User: My target is a bacterial protein of the YdeI/OmpD-associated family, or possibly one domain of it, and I have a 91-residue minibinder designed against it.

Target sequence: MTTSAPSSENLKRALQPMPADIGRLLKERHLERAYEMRPAYQRNDYLGWIARAKRADTRQKRIDQMLDELARGDAYMKMEYNGPRE

Starting binder: GITLEDLKAEVNKIFKTKDAIVDAENGRVDLDFEGLVRGVAHNKVAKKITLLGELADDEEYFELSPDDPNIIKKVRKALKKIRELVEKAKQ

Folding the sequences together gives this model.
């Protein structure tokens, strides 16, 4: 099983760490596999986008959007996603 | 329609940089410059061109048609709005 953190292979941006709360939420919602099946750039972009929020309510909204998009399987930051889901 | 190289050129021009990166495998142009610009330019089977800029708590999202005869102008307009996020943050 790959880790919850994105791999650095083929990333165009600096690798973003996996915060403990997001990792826990992925586990609690049974979305670990859905997350790990996303391309590394999508995983890293999610984590960076969430981390750049300054307000706690913005951060929570971005987390909720990621979790919803992973659960639905058809989107990535509102953009269409047609790749593997689990 | 617009190619990923065309989109890269427009991004670099608007943000006055050379740092936009084409990721042809994933069909996108990416720029990490205090904001996030993402575009997916597709050939004639393309679904949409999407542009996302985000900075801190702000974001702008645009969905454009690659078949629009005015696509270049609309891409430029969208990128200028995303640039406004970055410029506002510097003030």
């Amino acid at each position: 099983m790959t880790t919850s953190a994105p791999s650095s292979e083929n990333l165009k941006r600096a690798l973003q760490p996996m915060p403990a709360d997001i990792g826990r939420l992925l586990k609690e919602r049974h979305l670990e596999r859905a997350y790990e099946m996303r391309p590394a750039y999508q995983r890293n972009d999610y984590l960076g986008w969430i981390a750049r929020a300054k307000r706690a309510d913005t951060r929570q909204k971005r987390i909720d959007q990621m979790l919803d998009e992973l659960a639905r399987g058809d989107a990535y930051m509102k953009m269409e996603y047609n790749g593997p889901r689990e | 329609g617009i190619t990923l190289e065309d989109l890269k050129a427009e991004v670099n021009k608007i943000f006055k940089t050379k740092d936009a990166i084409v990721d042809a495998e994933n069909g996108r142009v990416d720029l990490d410059f205090e904001g996030l610009v993402r575009g997916v330019a597709h050939n004639k089977v393309a679904k949409k061109i999407t542009l996302l800029g985000e900075l801190a708590d702000d974001e702008e999202y645009f969905e454009l048609s690659p078949d629009d005869p005015n696509i270049i102008k609309k891409v430029r307009k969208a990128l200028k709005k995303i640039r406004e996020l970055v410029e506002k943050a510097k003030q």

What does the site look like?

Advisor: It is rich in positive charge. The target's loops contribute Lys12, Arg13, Lys54, Arg55 and a stretch from Tyr76 to Glu80 that includes two methionines. Its helices supply Tyr41, Asp45, Trp49, Arg52, Thr58 and Arg62. The binder meets this surface with five strands and their connecting loops.

Structures and outcomes here are computed, not measured, with each effect coming from a comparison of scores for predicted interfaces. Each variant is judged against the current lead, the best design up to that point.

User: What does D57Y do to the starting binder?

Advisor: It is expected to hurt badly. The binder's Asp57 sits in a loop, lying against the target's Lys54, Arg55 and Thr58 and hydrogen bonding to Thr58 and the backbone of the other two. With tyrosine, the binder cannot be placed reliably. A large ring is probably a poor substitute for a compact carboxylate in this polar niche.

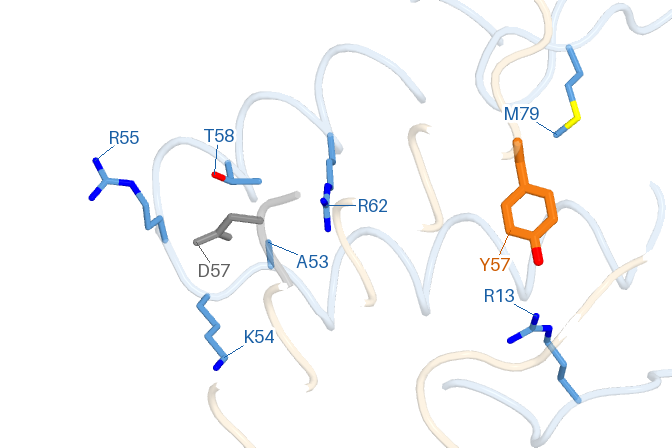
D57Y laid onto the earlier pose, with the old side chain gray, the new one orange and target residues, including Lys54, Arg55 and Thr58, blue. The close-ups each come from a single predicted structure, whose polar contacts are dashed; the discussion ignores those that don't recur across predictions.

User: How about D30T?

Advisor: The score is about level, so the starting design stays. The binder's Asp30, on the second strand, forms a salt bridge with the target's Arg13, whereas threonine finds no consistent partner. Two other contacts with the target's Lys12 and Arg13 also go, suggesting that this part of the interface has some slack.

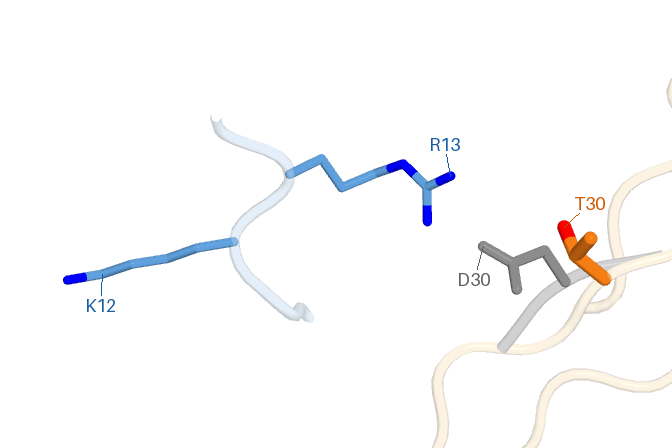
D30T beside the target's Lys12 and Arg13.

User: And D57E?

Advisor: This variant is far inferior by the score. Glutamate keeps the charge but adds a methylene group, and no trustworthy pose emerges. The extra length may misalign the hydrogen bonds that aspartate makes to the target's Lys54, Arg55 and Thr58, at least in this version of the binder.

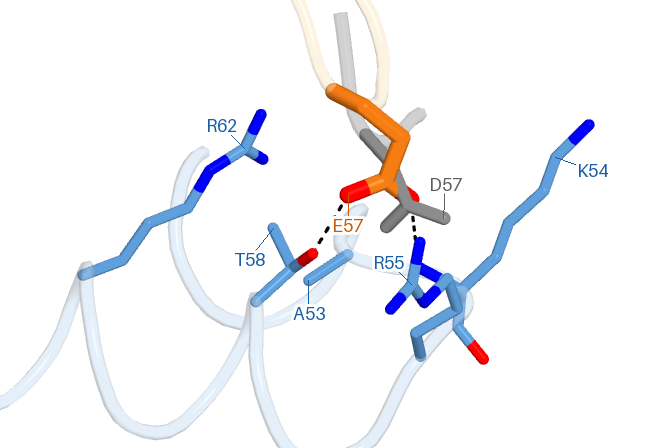
D57E with the target's Lys54, Arg55, Thr58 and Arg62.

User: What happens with T50Y?

Advisor: T50Y is expected to help, and it becomes the current lead. On the binder's fourth strand, Thr50 rests against the target's Met79. Tyrosine keeps that contact and also reaches the backbone of the target's Glu80 with a hydrogen bond. Aromatic rings pair well with methionine, and this combination plausibly outweighs the contacts lost elsewhere with the target's Arg13 and Met77.

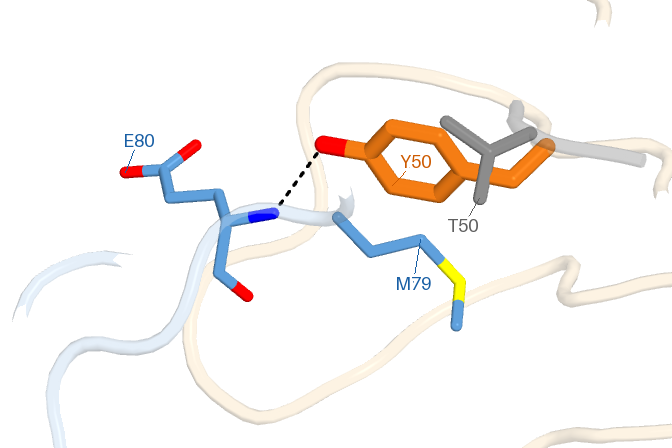
T50Y next to the target's Met79 and Glu80.

User: What if Y61F is added to that?

Advisor: The result is superior by the score, so the current lead now carries T50Y+Y61F. The binder's Tyr61, on the fifth strand, touches the target's Lys78 and hydrogen bonds to its backbone. Phenylalanine gives up that bond but lies against both Lys78 and Met79. Broader nonpolar packing may explain the gain, though contacts with the target's Arg13 also return.

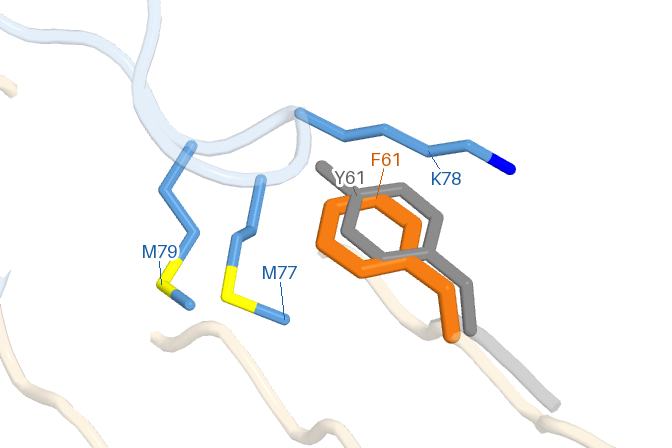
Y61F with the target's Met77, Lys78 and Met79.

User: How does E59M fare?

Advisor: It is expected to hurt a great deal. In the current lead, Glu59 on the fifth strand hydrogen bonds to the target's Trp49 and forms a salt bridge with its Arg62. Methionine is similar in length but has no carboxylate, and the predicted placement becomes uncertain. Those polar links appear to help position the binder.

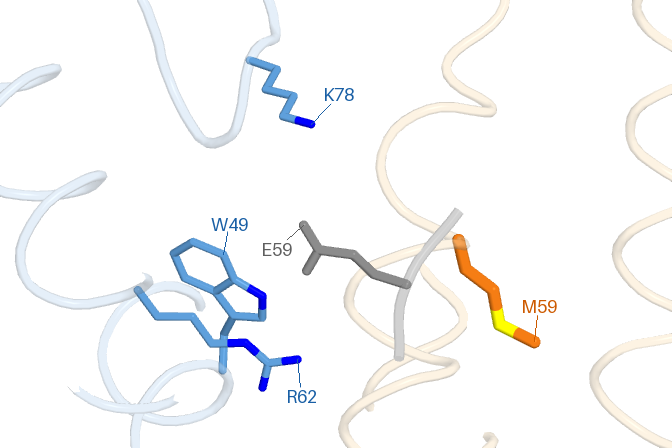
E59M laid onto the earlier pose, with the target's Trp49, Arg62 and Lys78.

User: What about D30E?

Advisor: It makes little difference and is not kept. Glutamate forms the same salt bridge to the target's Arg13 as aspartate does. A few surrounding contacts come and go, but the longer reach brings no evident advantage.

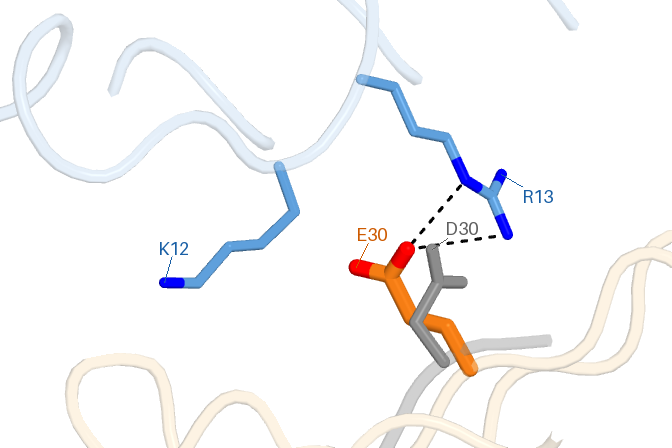
D30E near the target's Lys12 and Arg13.

User: What is the effect of A56E?

Advisor: By the score, it is greatly inferior. The binder's loop residue Ala56 touches the target's Lys54, and its backbone hydrogen bonds to the target's Arg62. Glutamate instead bonds to Thr58 and the backbone of Lys54 and Arg55, the target groups that the binder's Asp57 uses in the current lead. The pose shifts, losing packing on the target's Arg13, Arg52 and Met77. The new local bonds seem to come at the expense of the wider fit.

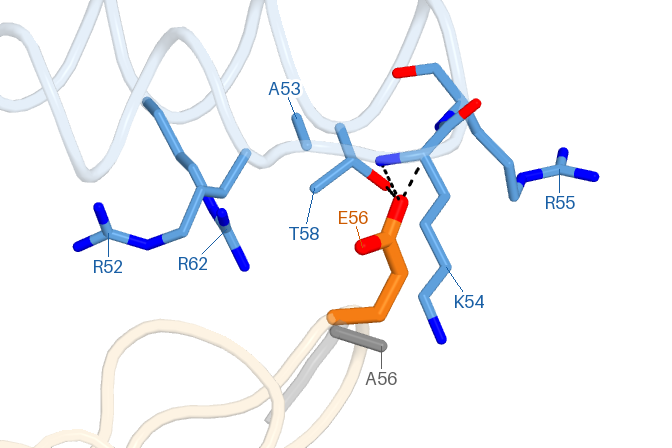
A56E, with the old binder laid onto the new pose, among the target's Ala53, Lys54, Arg55, Thr58 and Arg62.

User: What does D57E do now that T50Y+Y61F is in place?

Advisor: It is expected to hurt, though less severely than before. Glutamate reproduces aspartate's contacts with the target's Lys54, Arg55 and Thr58, but it also comes close to the target's own Asp57. Repulsion between these acids could contribute, as could the binder's Val37 losing contact with the target's Arg13 and Arg52.

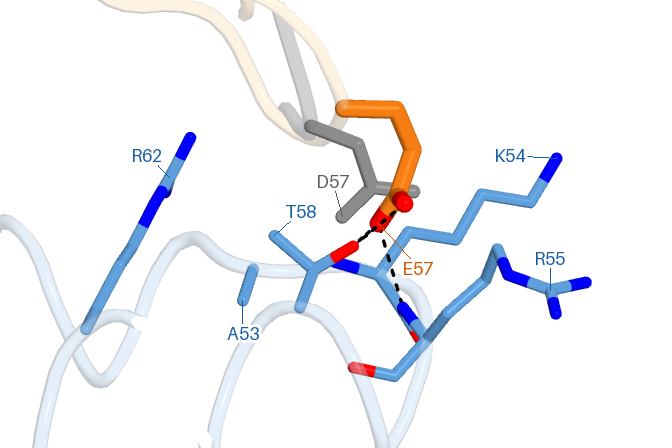
D57E alongside the target's Lys54, Arg55, Thr58 and Arg62.

User: And A56G?

Advisor: The score hardly moves, and alanine stays. Glycine loses the packing on the target's Lys54 but retains the backbone hydrogen bond to its Arg62. Taken with A56E, this suggests that the position works mainly through its backbone and suits a small residue.

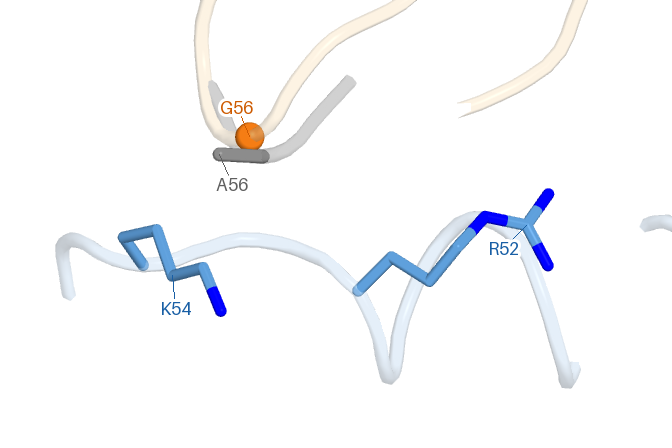
A56G with the target's Arg52 and Lys54.

User: How does F61R compare?

Advisor: F61R is inferior by the score. Arginine gains a hydrogen bond to the backbone of the target's Met77, but it loses phenylalanine's contact with Met79 and puts a positive charge beside Lys78. The binder's Leu52 also parts from both target methionines. This patch apparently prefers an uncharged, nonpolar partner.

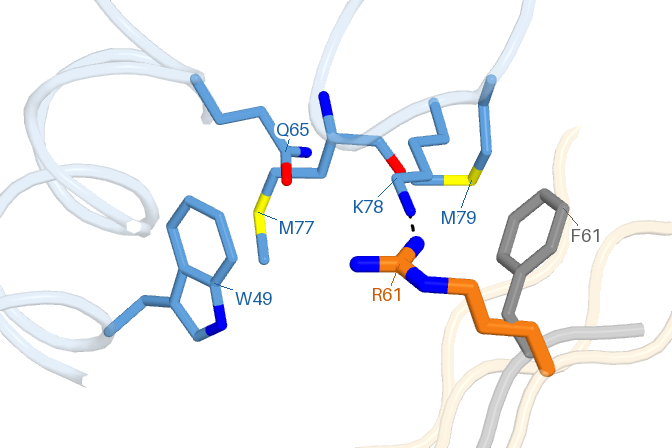
F61R among the target's Trp49, Met77, Lys78 and Met79.

User: What does V45E do?

Advisor: It is expected to be neutral, so the current lead is unchanged. The binder's Val45, in a loop, rests on the target's Asn82, while glutamate only grazes it. That contact seems to contribute little.

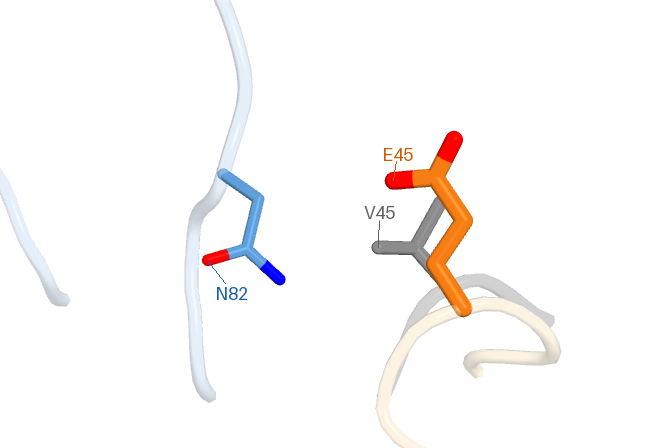
V45E beside the target's Asn82.

User: What about D30W?

Advisor: This one roughly ties with the current lead and is not adopted. Tryptophan replaces the salt bridge to the target's Arg13 with packing against Lys12 and Arg13, whose long side chains can lie along a ring. Since threonine, glutamate and tryptophan are all tolerated, binder position 30 appears to need neither a particular charge nor a particular size.

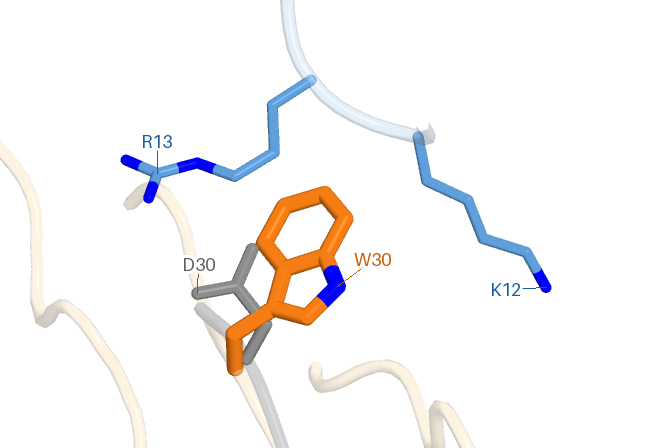
D30W with the target's Lys12 and Arg13.

User: And R28Y?

Advisor: No real change is expected, and arginine stays. On the binder's second strand, Arg28 lies against the target's Tyr41 and pairs with its Asp45, but also sits near its positive Arg13. Tyrosine keeps only the Tyr41 contact. Losing an attraction and a repulsion together may roughly cancel out.

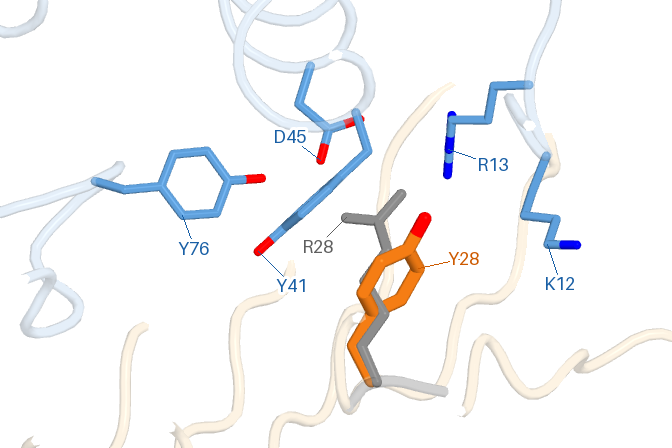
R28Y among the target's Arg13, Tyr41, Asp45 and Tyr76.

User: What happens with Y50F?

Advisor: The variant is markedly inferior by the score. Phenylalanine lacks the hydroxyl with which the binder's Tyr50 bonds to the backbone of the target's Glu80, and the prediction no longer settles on a dependable pose. That points to a role for the hydroxyl, although there are no reliable new contacts to inspect.

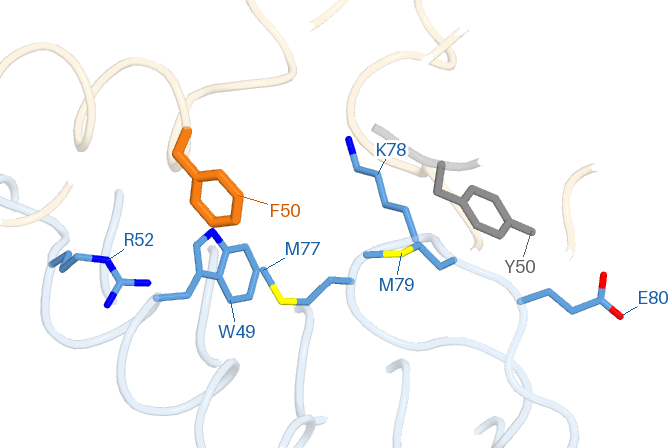
Y50F laid onto the earlier pose, with target residues including Met79 and Glu80.

User: How does R38L fare?

Advisor: It is expected to help, and it joins T50Y+Y61F in the current lead. This residue on the binder's third strand hydrogen bonds to the target's Arg13 through its backbone both before and after, so its direct contacts do not explain the gain. Arg38 lies near the target's Arg13 or Arg52 in several earlier structures, so removing positive charge may be the benefit. The binder's Arg28 also regains a hydrogen bond to the target's Tyr76.

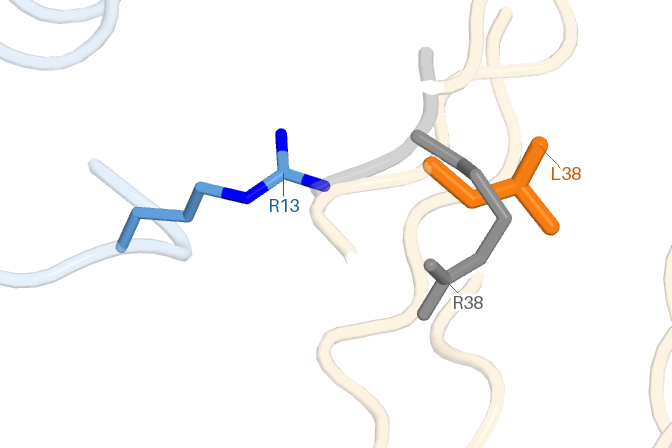
R38L next to the target's Arg13.

User: What does D57E do on top of T50Y+Y61F+R38L?

Advisor: Here it is about even by the score, and aspartate is retained. Glutamate keeps the packing and the hydrogen bonds to the target's Thr58 and Lys54 backbone, but drops the bond to Arg55. The binder's Glu54 gains a salt bridge with the target's Arg62, which may compensate. The cost of the longer acid evidently depends on the rest of the binder.

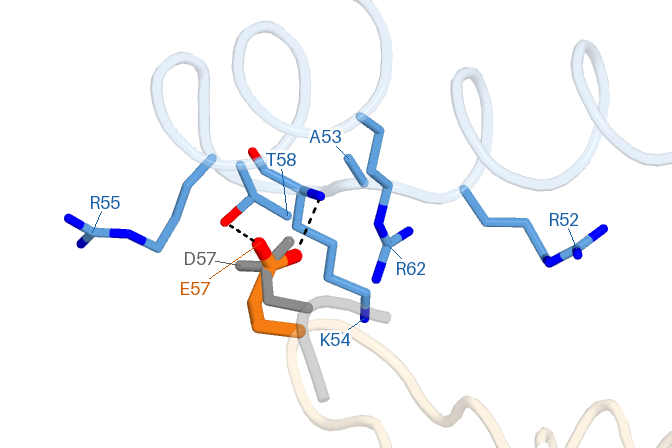
D57E near the target's Lys54, Arg55, Thr58 and Arg62.

User: And Y50F in that same background?

Advisor: It is expected to hurt, though by less than it does earlier. Phenylalanine still lies against the target's Met79, but the hydrogen bond to the Glu80 backbone is gone, and the binder's Leu52 loses touch with Met79. Both Y50F variants suggest that the ring alone does not do tyrosine's job.

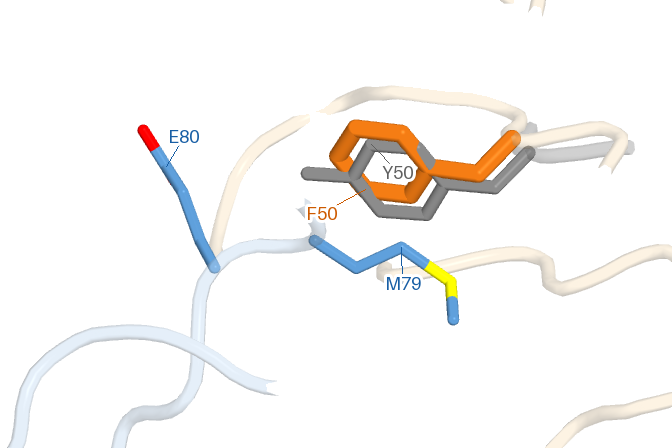
Y50F beside the target's Met79 and Glu80.

User: What about D57F?

Advisor: D57F is far inferior by the score. A phenylalanine side chain cannot make aspartate's hydrogen bonds to the target's Lys54, Arg55 and Thr58, and no convincing placement is found. As with tyrosine, a bulky neutral ring seems ill suited to this niche.

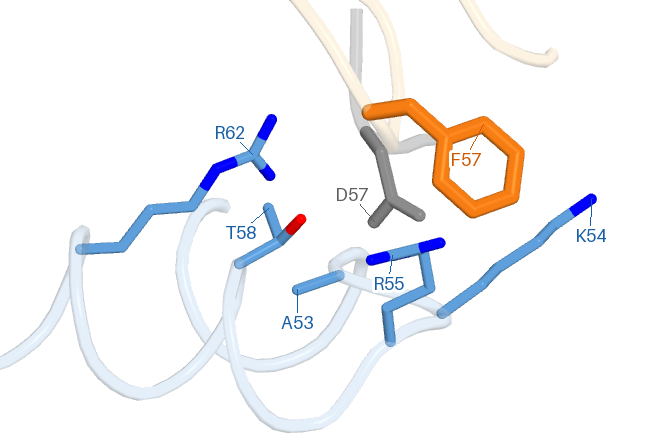
D57F with the target's Lys54, Arg55, Thr58 and Arg62.

User: Which design is best overall, and what does this target want from a binder?

Advisor: The best is R38L+T50Y+Y61F, which is far superior to the start by the score and has a confidently predicted interface.

Its sequence is: GITLEDLKAEVNKIFKTKDAIVDAENGRVDLDFEGLVLGVAHNKVAKKIYLLGELADDEEFFELSPDDPNIIKKVRKALKKIRELVEKAKQ

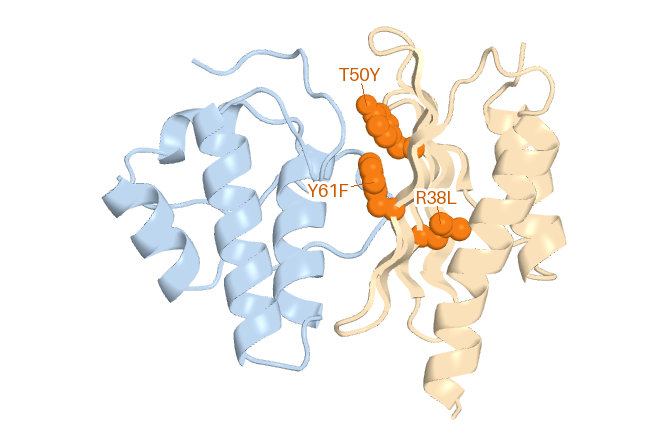
The whole final complex, with the target pale blue, the binder pale orange and the side chains that differ from the start as orange spheres.

The predictions favor two main anchors. One is acidic: the binder's Asp57 hydrogen bonds around the target's Lys54, Arg55 and Thr58, while the binder's Glu59 links the target's Trp49 and Arg62. Aspartate is the safest choice at binder position 57, where glutamate is tolerated in only one of three backgrounds, and position 56 does best when small.

The other anchor surrounds the target's Met79. There the predictions favor tyrosine at binder position 50, with its hydroxyl reaching the target's Glu80 backbone, and phenylalanine at 61, alongside the binder's Leu52. Near the target's Arg13, leucine is preferred to arginine at binder position 38, while positions 28, 30 and 45 accept the substitutions tried.

In the binder, the predictions argue against aromatic rings at 57, glutamate at 56, trading the acid at 59 for methionine, removing the hydroxyl at 50, and arginine at 38 or 61, where it faces an already positive surface.